# Side-chain swaps in an antibody Fv against a monooxygenase

Our target was an antibiotic biosynthesis monooxygenase from Peptoniphilaceae, possibly a single domain of it.

Target sequence: MFLFNRKIFKEEDYKKALELIEELVKKSQAEKGCIVYKAFRDIDNKYGLCIYEEWDSKESLEAHQSTEHFKRIVPQISEIAYERSPLYRFEDLD

Starting Fv, numbered sequentially along each chain: VH: EVKLVESGGGLVKPGGSLKLSCAASGFTLSKHSMSWVRQTPEKRLEWVATIYYEGDSTYSLDSVKGRFTFFRDNARNTLYLQMSSLRSEDTAMYFCSRDEDEYSGEYWGQGTLVTVSS VL: DVLMTQTPLSLPVGLGDQASISCRSSQSVENDYGNTMLEWYLQKPGQSPKLLIYKASNRVSGVPDRFSGSGSGTDFTLKISRVEAEDLGVYYCFQDVTVSFTFGGGTKLEIK

Computed backbone of the complex, before any changes:
């Protein structure tokens, strides 16, 4: 199961967004069932950040949403995000 | 049985200080994020702060930042709120609550009343 | 902050009647994973708030099925199909999609 989202931040919030996302990535990578959790700079938007996630199961993704780091960090990101894409969800063609 | 008991409320003059306690039983405080919620005389509810169980991490209302300090004593299984520079708008019933995995506070204490008045 | 507006402020009702309480948010309370981060609390006289509904429509264990929550985006409703005396009190909606959590102003359910 593969996920992608993109968020845009105001200039004054960008440093805080980077700090929050860095910790979220580090702690999420340590979860059972997390295959990939990685953040990227948006080349076409100076204050845009993207998160790519890959989980081994739907159950692991649900468990992720109940973790302390998710519950602490994700609402803080949501508070300062200026724009958000939908969460795009994908599966293998096989 | 999960139980939360607040204490330490009282009457204080503007600019004063007060320390609230939230005694927890039926669970290990260090394993749970905790919150302070207050209810004004007008019956409005305000989420004041979340104290994450990873130790020194706290989120609080902007209006209380720099005036309210939150900490735990895991040996006593007790959460504390140190209030300073109190204002009349801080008058409220103060509740502590325990955050849950799938939703916000299911367990609340009975509250302790703080009155800030000349 | 996300402003939560409840209507009505006071709802007089007869026992056995249906009651309906509205909550509107100033912005969407749907999180990135498609969950609606909307809760309903009841505060009975002299008690602390009690959680009834989470994620807009899920009843907490032990909450009677006469309580039902609905809505999405910015408009939400709590319905009580047959009001009982134990249901009287003040109902609050609540969002936790952003870290600055906010409550609605409350709706007092009272006897006519």
């Amino acid at each position: 199961m593969f996920l992608f989202n993109r968020k845009i931040f105001k200039e004054e919030d960008y440093k805080k967004a980077l700090e929050l996302i860095e910790e979220l990535v580090k702690k999420s990578q340590a979860e059972k069932g997390c295959i990939v959790y990685k953040a990227f700079r948006d080349i076409d938007n100076k204050y845009g950040l993207c998160i790519y996630e890959e989980w081994d199961s739907k159950e692991s993704l649900e468990a992720h949403q109940s973790t302390e780091h998710f519950k602490r960090i994700v609402p803080q990101i949501s508070e300062i995000a200026y724009e958000r894409s939908p969460l795009y969800r994908f599966e293998d063609l096989d | 049985e999960v139980k939360l008991v607040e204490s330490g409320g009282g009457l204080v003059k503007p600019g004063g200080s007060l320390k609230l306690s939230c005694a927890a039983s039926g669970f290990t405080l260090s394993k749970h994020s905790m919150s302070w919620v207050r209810q004004t005389p007008e019956k409005r509810l305000e989420w004041v702060a979340t104290i994450y169980y990873e130790g020194d991490s706290t989120y609080s209302l902007d209006s209380v930042k720099g005036r309210f300090t939150f900490f735990r004593d895991n040996a006593r299984n007790t959460l504390y709120l140190q209030m300073s520079s109190l204002r009349s708008e801080d008058t409220a019933m103060y509740f502590c609550s325990r955050d849950e995995d799938e939703y916000s506070g299911e367990y609340w204490g009975q509250g302790t009343l703080v009155t800030v008045s000349s | 902050d996300v402003l939560m507006t409840q209507t009505p402020l006071s709802l007089p009702v007869g026992l056995g009647d249906q009651a309906s309480i509205s909550c509107r948010s100033s912005q969407s309370v749907e999180n990135d994973y498609g969950n609606t981060m909307l809760e309903w609390y009841l505060q009975k006289p002299g008690q602390s708030p009690k959680l009834l509904i989470y994620k807009a429509s899920n009843r907490v264990s032990g909450v009677p099925d006469r309580f039902s929550g609905s809505g999405s985006g910015t408009d939400f409703t709590l319905k009580i199909s047959r009001v009982e005396a134990e249901d009287l009190g003040v109902y609050y909606c609540f969002q936790d999609v952003t870290v600055s959590f906010t409550f609605g102003g409350g709706t007092k359910l009272e006897i006519k």

Every structure and binding effect you will meet here was computed rather than measured.

## 1. Heavy Y52K and light S100E

Per the model, binding after heavy Y52K and light S100E fell sharply. Heavy Y52 had rested against target R72, and light S100 had hydrogen-bonded to target E79. No reliable pose emerged, but notice that each swap put a charge beside a like charge, so repulsion was a reasonable suspect.

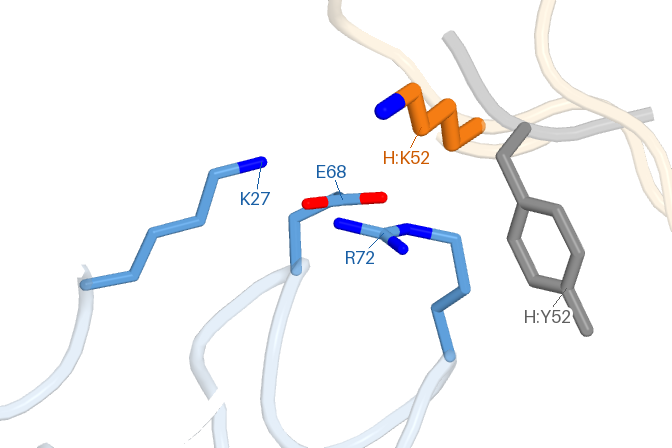
Heavy Y52K near target K27, E68 and R72, with the old side chain gray, the new one orange and target residues blue. Dashes in these pictures mark polar contacts in a single prediction; some don't hold up in repeat predictions, and the text doesn't count them.

## 2. Heavy Y103R and light V97I

When heavy Y103R and light V97I were modeled, the complex was greatly destabilized. Heavy Y103 had only grazed target K71, and light V97 target P75 and S78. The variant could not be placed with confidence, and such faint contacts did not explain the loss.

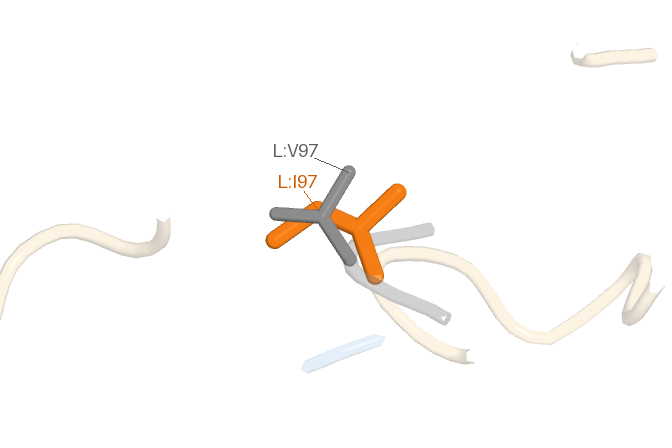
Light V97I, with no target residue near enough to draw.

## 3. Heavy D101N and light Y33F

It seemed from the prediction that heavy D101N with light Y33F was unfavorable to binding. Heavy D101 had made a backbone hydrogen bond to target K71. Light Y33 had nestled against target L61, Q65, F70 and L87 while hydrogen-bonding to target E53. Phenylalanine lacks the hydroxyl for that bond, a possible cause, though the new pose was uncertain.

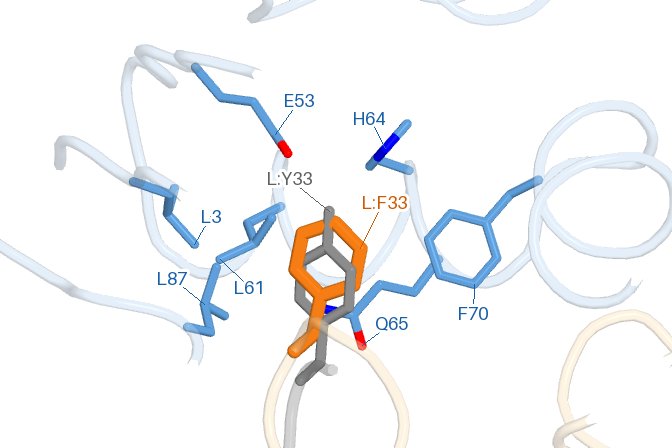
Light Y33F among target E53, L61, Q65, F70 and L87.

## 4. Light D32I and light Y33L

Light D32I and Y33L greatly weakened predicted binding, leaving no trustworthy pose. Look at what went: the charge behind light D32's salt bridge to target K7, and both the ring and hydroxyl of light Y33. Greasy side chains probably could not replace that polar chemistry.

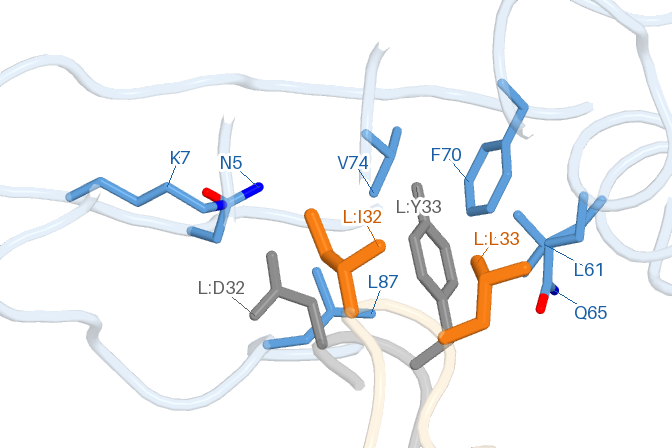
Light D32I and Y33L, laid onto the earlier pose, near target K7, L61, F70 and L87.

## 5. Heavy S57F and light D32N

Judged against the running best, the variant with heavy S57F and light D32N had a far looser predicted hold, and its placement was unclear. Asparagine kept aspartate's shape but could not form the salt bridge to target K7. That may have mattered, as may the added bulk at heavy 57, where serine had just brushed target R72.

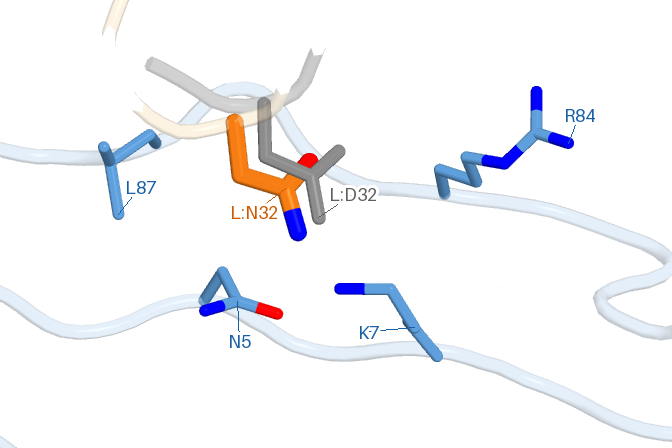
Light D32N beside target N5, K7, R84 and L87.

## 6. Heavy Y52L and heavy Y59L

The model said heavy Y52L and Y59L left the interface about as strong. Heavy L52 touched target E68 and K71 as well as R72. Heavy L59 lay against target R72 and Q76, whereas the tyrosine had skimmed E79. Elsewhere, heavy S57 gained a hydrogen bond to target E68, but heavy Y53 lost its packing there and heavy E100 its bond to target K71. Gains and losses apparently canceled, and the starting design stayed the running best.

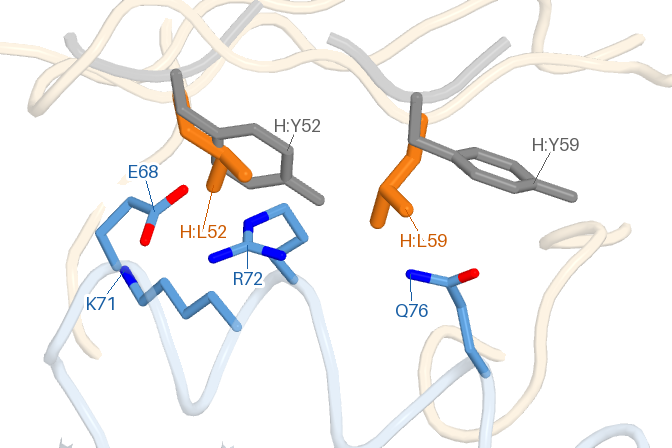
Heavy Y52L and Y59L near target E68, K71, R72 and Q76, with the old binder laid onto the new pose.

## 7. Heavy Y52H and light S100K

Predicted binding after heavy Y52H and light S100K moved steeply downward. You might have expected lysine to pair with target E79, yet no convincing pose appeared. Perhaps it was too long to reproduce serine's hydrogen bonds, or histidine covered target R72 poorly.

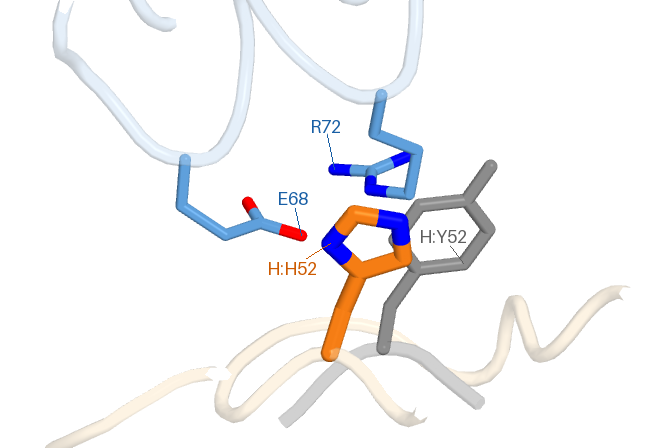
Heavy Y52H beside target E68 and R72.

## 8. Heavy Y52L and light S100K

With heavy Y52L and light S100K modeled, the complex was badly destabilized and its geometry uncertain. Recall that this leucine had been tolerated in step 6, albeit with a different partner. Suspicion therefore leaned toward the loss of light S100's bonds to target E79.

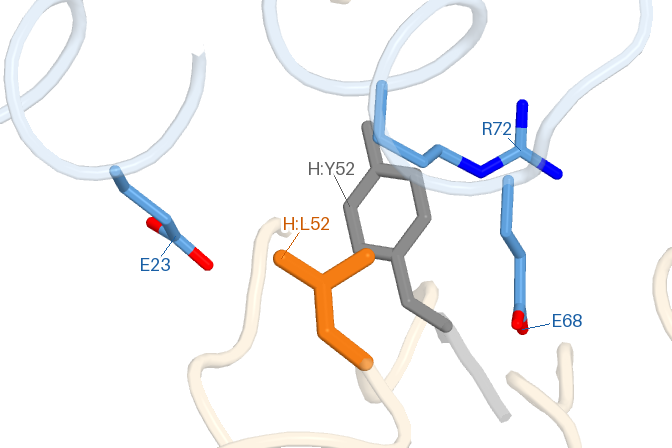
Heavy Y52L near target E23, E68 and R72.

## 9. Heavy Y53R and light V99I

Heavy Y53R with light V99I appeared favorable to predicted binding, and this became the running best. The arginine still lay against target E68, now offering an opposite charge. The isoleucine kept valine's backbone hydrogen bonds and its packing on target P75, Q76 and E79, perhaps filling that helical surface better. Heavy Y59 also gained a hydrogen bond to target E79. Neither swap could claim the credit alone.

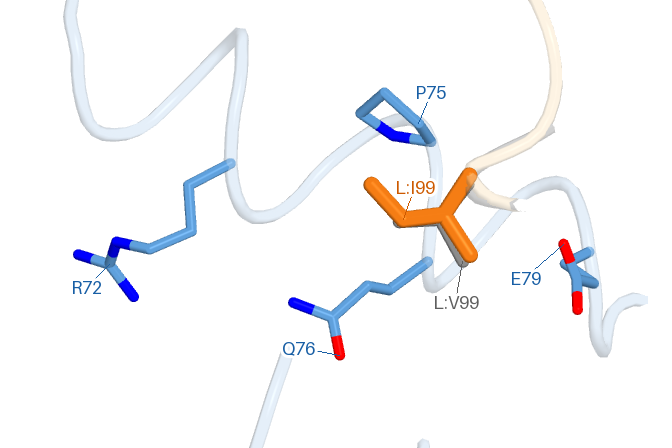
Light V99I against target R72, P75, Q76 and E79.

## 10. Heavy R53K and light S100K

Heavy R53K and light S100K weakened computed binding. Heavy K53 retained contact with target E68, but light K100 hardly reached target E79, and serine's hydrogen bonds vanished. Next door, light I99 lost its backbone bonds to target P75 and E79, and light T98 its packing on E79. A small serine presumably let this loop sit close to the helix.

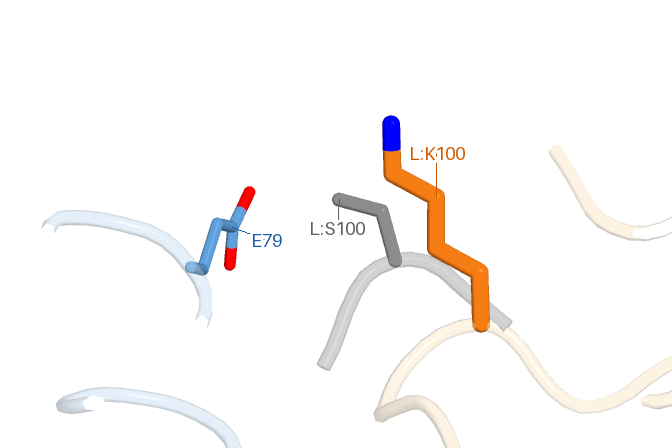
Light S100K beside target E79.

## 11. Heavy Y52R and light D96R

With heavy Y52R and light D96R, the modeled hold was much looser than the running best's. Light D96 had made only glancing contact with target P75. We had no dependable pose, but as in step 1, a positive charge at heavy 52 may have been repelled by target R72.

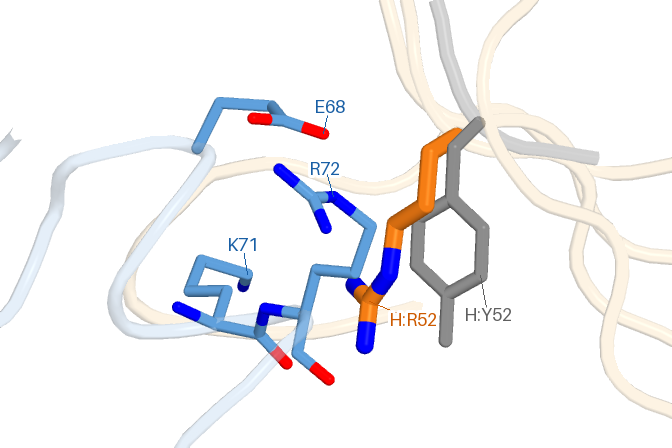
Heavy Y52R, laid onto the earlier pose, near target E68, K71 and R72.

## 12. Light Y33L and light T98A

The model said light Y33L and T98A severely weakened the interface, and it settled on no clear pose. Leucine could not supply tyrosine's hydrogen bond to target E53, and alanine offered less than threonine to pack against target E79. Every replacement of light Y33 so far had accompanied a loss, though always with a second swap.

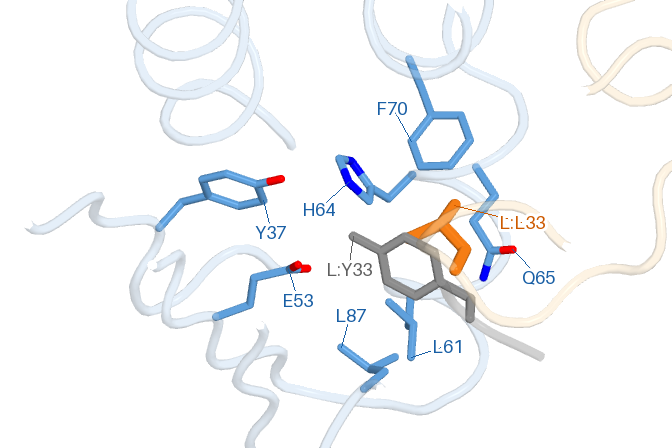
Light Y33L, laid onto the earlier pose, among target E53, L61, Q65, F70 and L87.

## 13. Heavy D101L and light N35L

Per the model, binding after heavy D101L and light N35L declined, with the pose left in doubt. Leucine's side chain could not replace light N35's hydrogen bond to target Q65. Heavy D101 had bonded to target K71 through backbone, so any harm there was harder to explain.

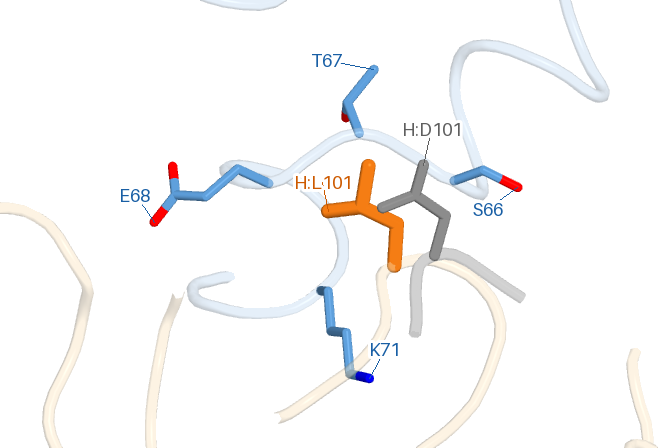
Heavy D101L near target S66, T67, E68 and K71.

## 14. Heavy S33I and heavy R53Y

When heavy S33I and R53Y were modeled, the complex was stabilized, giving a new running best. Serine had made no lasting contact, whereas isoleucine reached target E68 and K71, plausibly using their hydrocarbon stems. The restored heavy Y53 packed on target E68, as arginine had, so a positive charge there was apparently dispensable. Heavy Y52 also gained contact with target E68, and light Y33 a hydrogen bond to target H64.

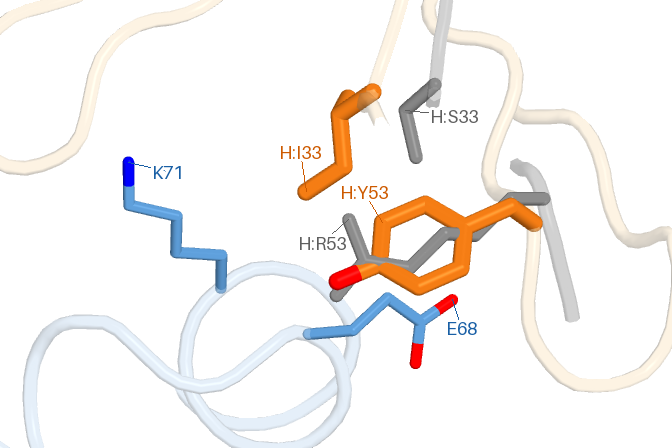
Heavy S33I and R53Y beside target E68 and K71.

## 15. Heavy E54P and light N31L

Heavy E54P with light N31L seemed highly unfavorable to modeled binding, and no firm pose resulted. Heavy E54 had packed against target E68 and made a backbone hydrogen bond to it. Proline lacks a backbone NH and restricts loop shape, so it may have broken that arrangement. Light N31 had merely grazed target R84.

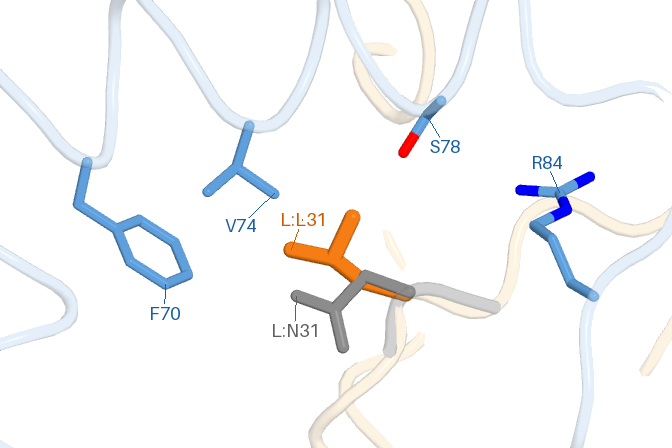
Light N31L near target F70, V74, S78 and R84.

## 16. Heavy G55D and heavy E102K

Heavy G55D and E102K strengthened predicted binding, and both were carried forward. Where glycine had no stable contact, aspartate formed a salt bridge with target R72, despite the like charges of target E23 and E68 nearby. Heavy 102 went from brushing target K71 to no persistent contact. The bridge was the visible explanation, but the pair was never separated.

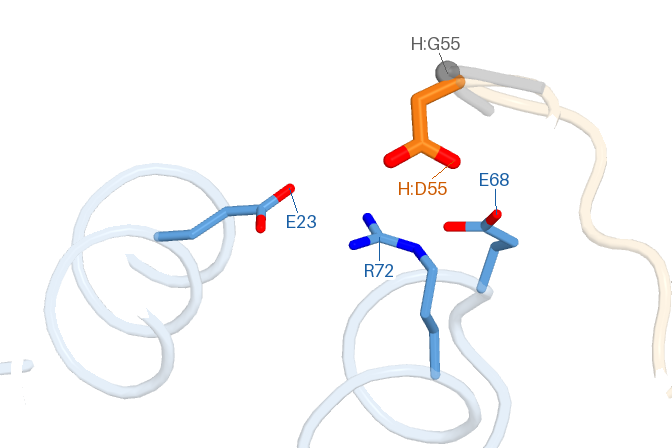
Heavy G55D among target E23, E68 and R72.

## 17. Heavy Y53T and heavy E54G

Against the running best, the heavy Y53T and E54G variant's predicted hold was looser. Both original residues had packed on target E68 and made backbone hydrogen bonds to it, and heavy E54 had a salt bridge to target K27. Threonine scarcely touched E68, glycine made no consistent contact, and heavy I33 lost its packing on E68 too. Shrinking both side chains likely cost this loop its support.

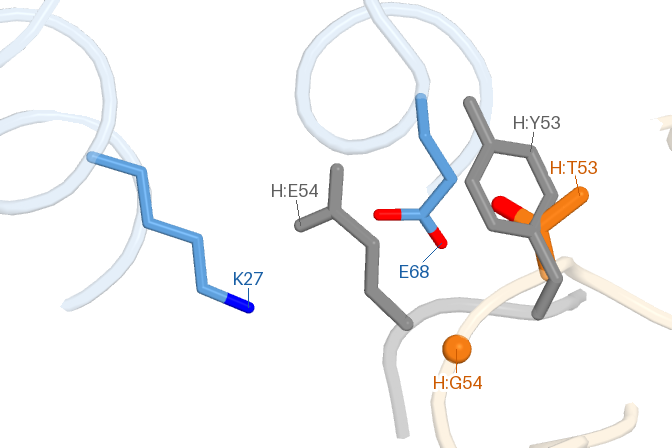
Heavy Y53T and E54G near target K27 and E68.

## 18. Heavy Y59W and light S100R

The model said heavy Y59W and light S100R weakened the interface. Neither ring at heavy 59 engaged the target steadily. Light R100 gave up serine's hydrogen bonds to target E79, and light I99 lost its packing there. As with lysine, an opposite charge apparently could not make up for a poorer fit.

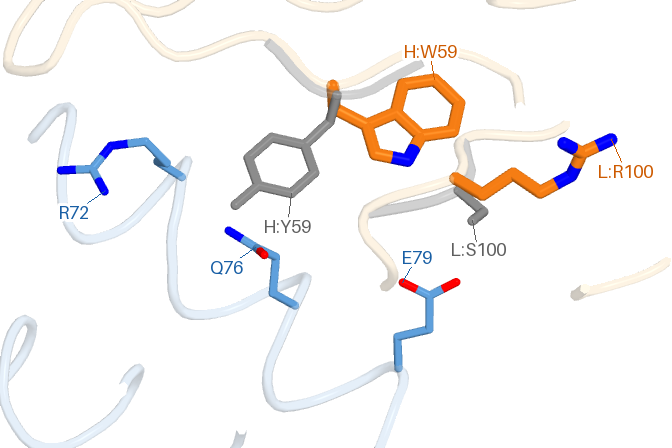
Heavy Y59W and light S100R near target R72, Q76 and E79.

## What this target wants from a binder

The overall best came from step 16 and carried heavy S33I, G55D and E102K with light V99I. It was predicted to bind far better than the start, although its modeled interface was only moderately certain.

Final sequence: VH: EVKLVESGGGLVKPGGSLKLSCAASGFTLSKHIMSWVRQTPEKRLEWVATIYYEDDSTYSLDSVKGRFTFFRDNARNTLYLQMSSLRSEDTAMYFCSRDEDKYSGEYWGQGTLVTVSS VL: DVLMTQTPLSLPVGLGDQASISCRSSQSVENDYGNTMLEWYLQKPGQSPKLLIYKASNRVSGVPDRFSGSGSGTDFTLKISRVEAEDLGVYYCFQDVTISFTFGGGTKLEIK

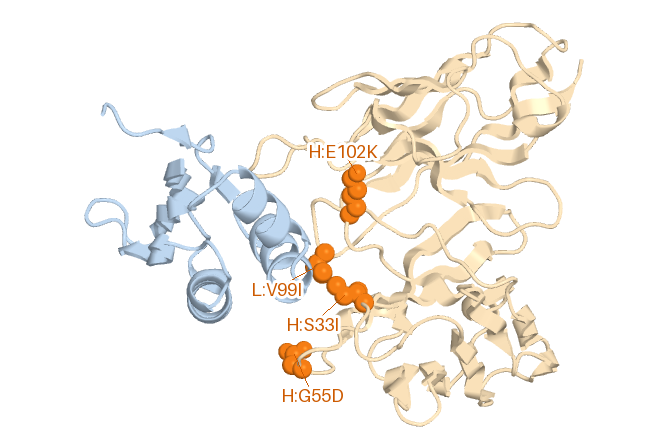
The final complex, with the target pale blue, the binder pale orange and side chains differing from the start as orange spheres.

So what should you take away? Every step paired two swaps, so these preferences remain inferences. On the heavy chain, the predictions favored packing around target E68, K71 and R72, using isoleucine at 33, tyrosine or possibly leucine at 52, and a large side chain at 53. They favored acids at heavy 54 and 55, opposite target K27 and R72. Heavy D99 also paired with target K71 in the final model.

On the light chain, they favored aspartate at 32 for target K7 and R84, and asparagine at 35 for target Q65. Light 33 was best left as tyrosine, bonding to target E53 and packing against L61, F70 and L87. Along the target helix from P75 to E79, they favored a branched hydrophobic residue at light 99 and a small, hydrogen-bonding serine at light 100.

The predictions argued against positive charge at heavy 52, proline or glycine at heavy 54, stripping the polar groups from light 32, 33 or 35, and long charged side chains of either sign at light 100.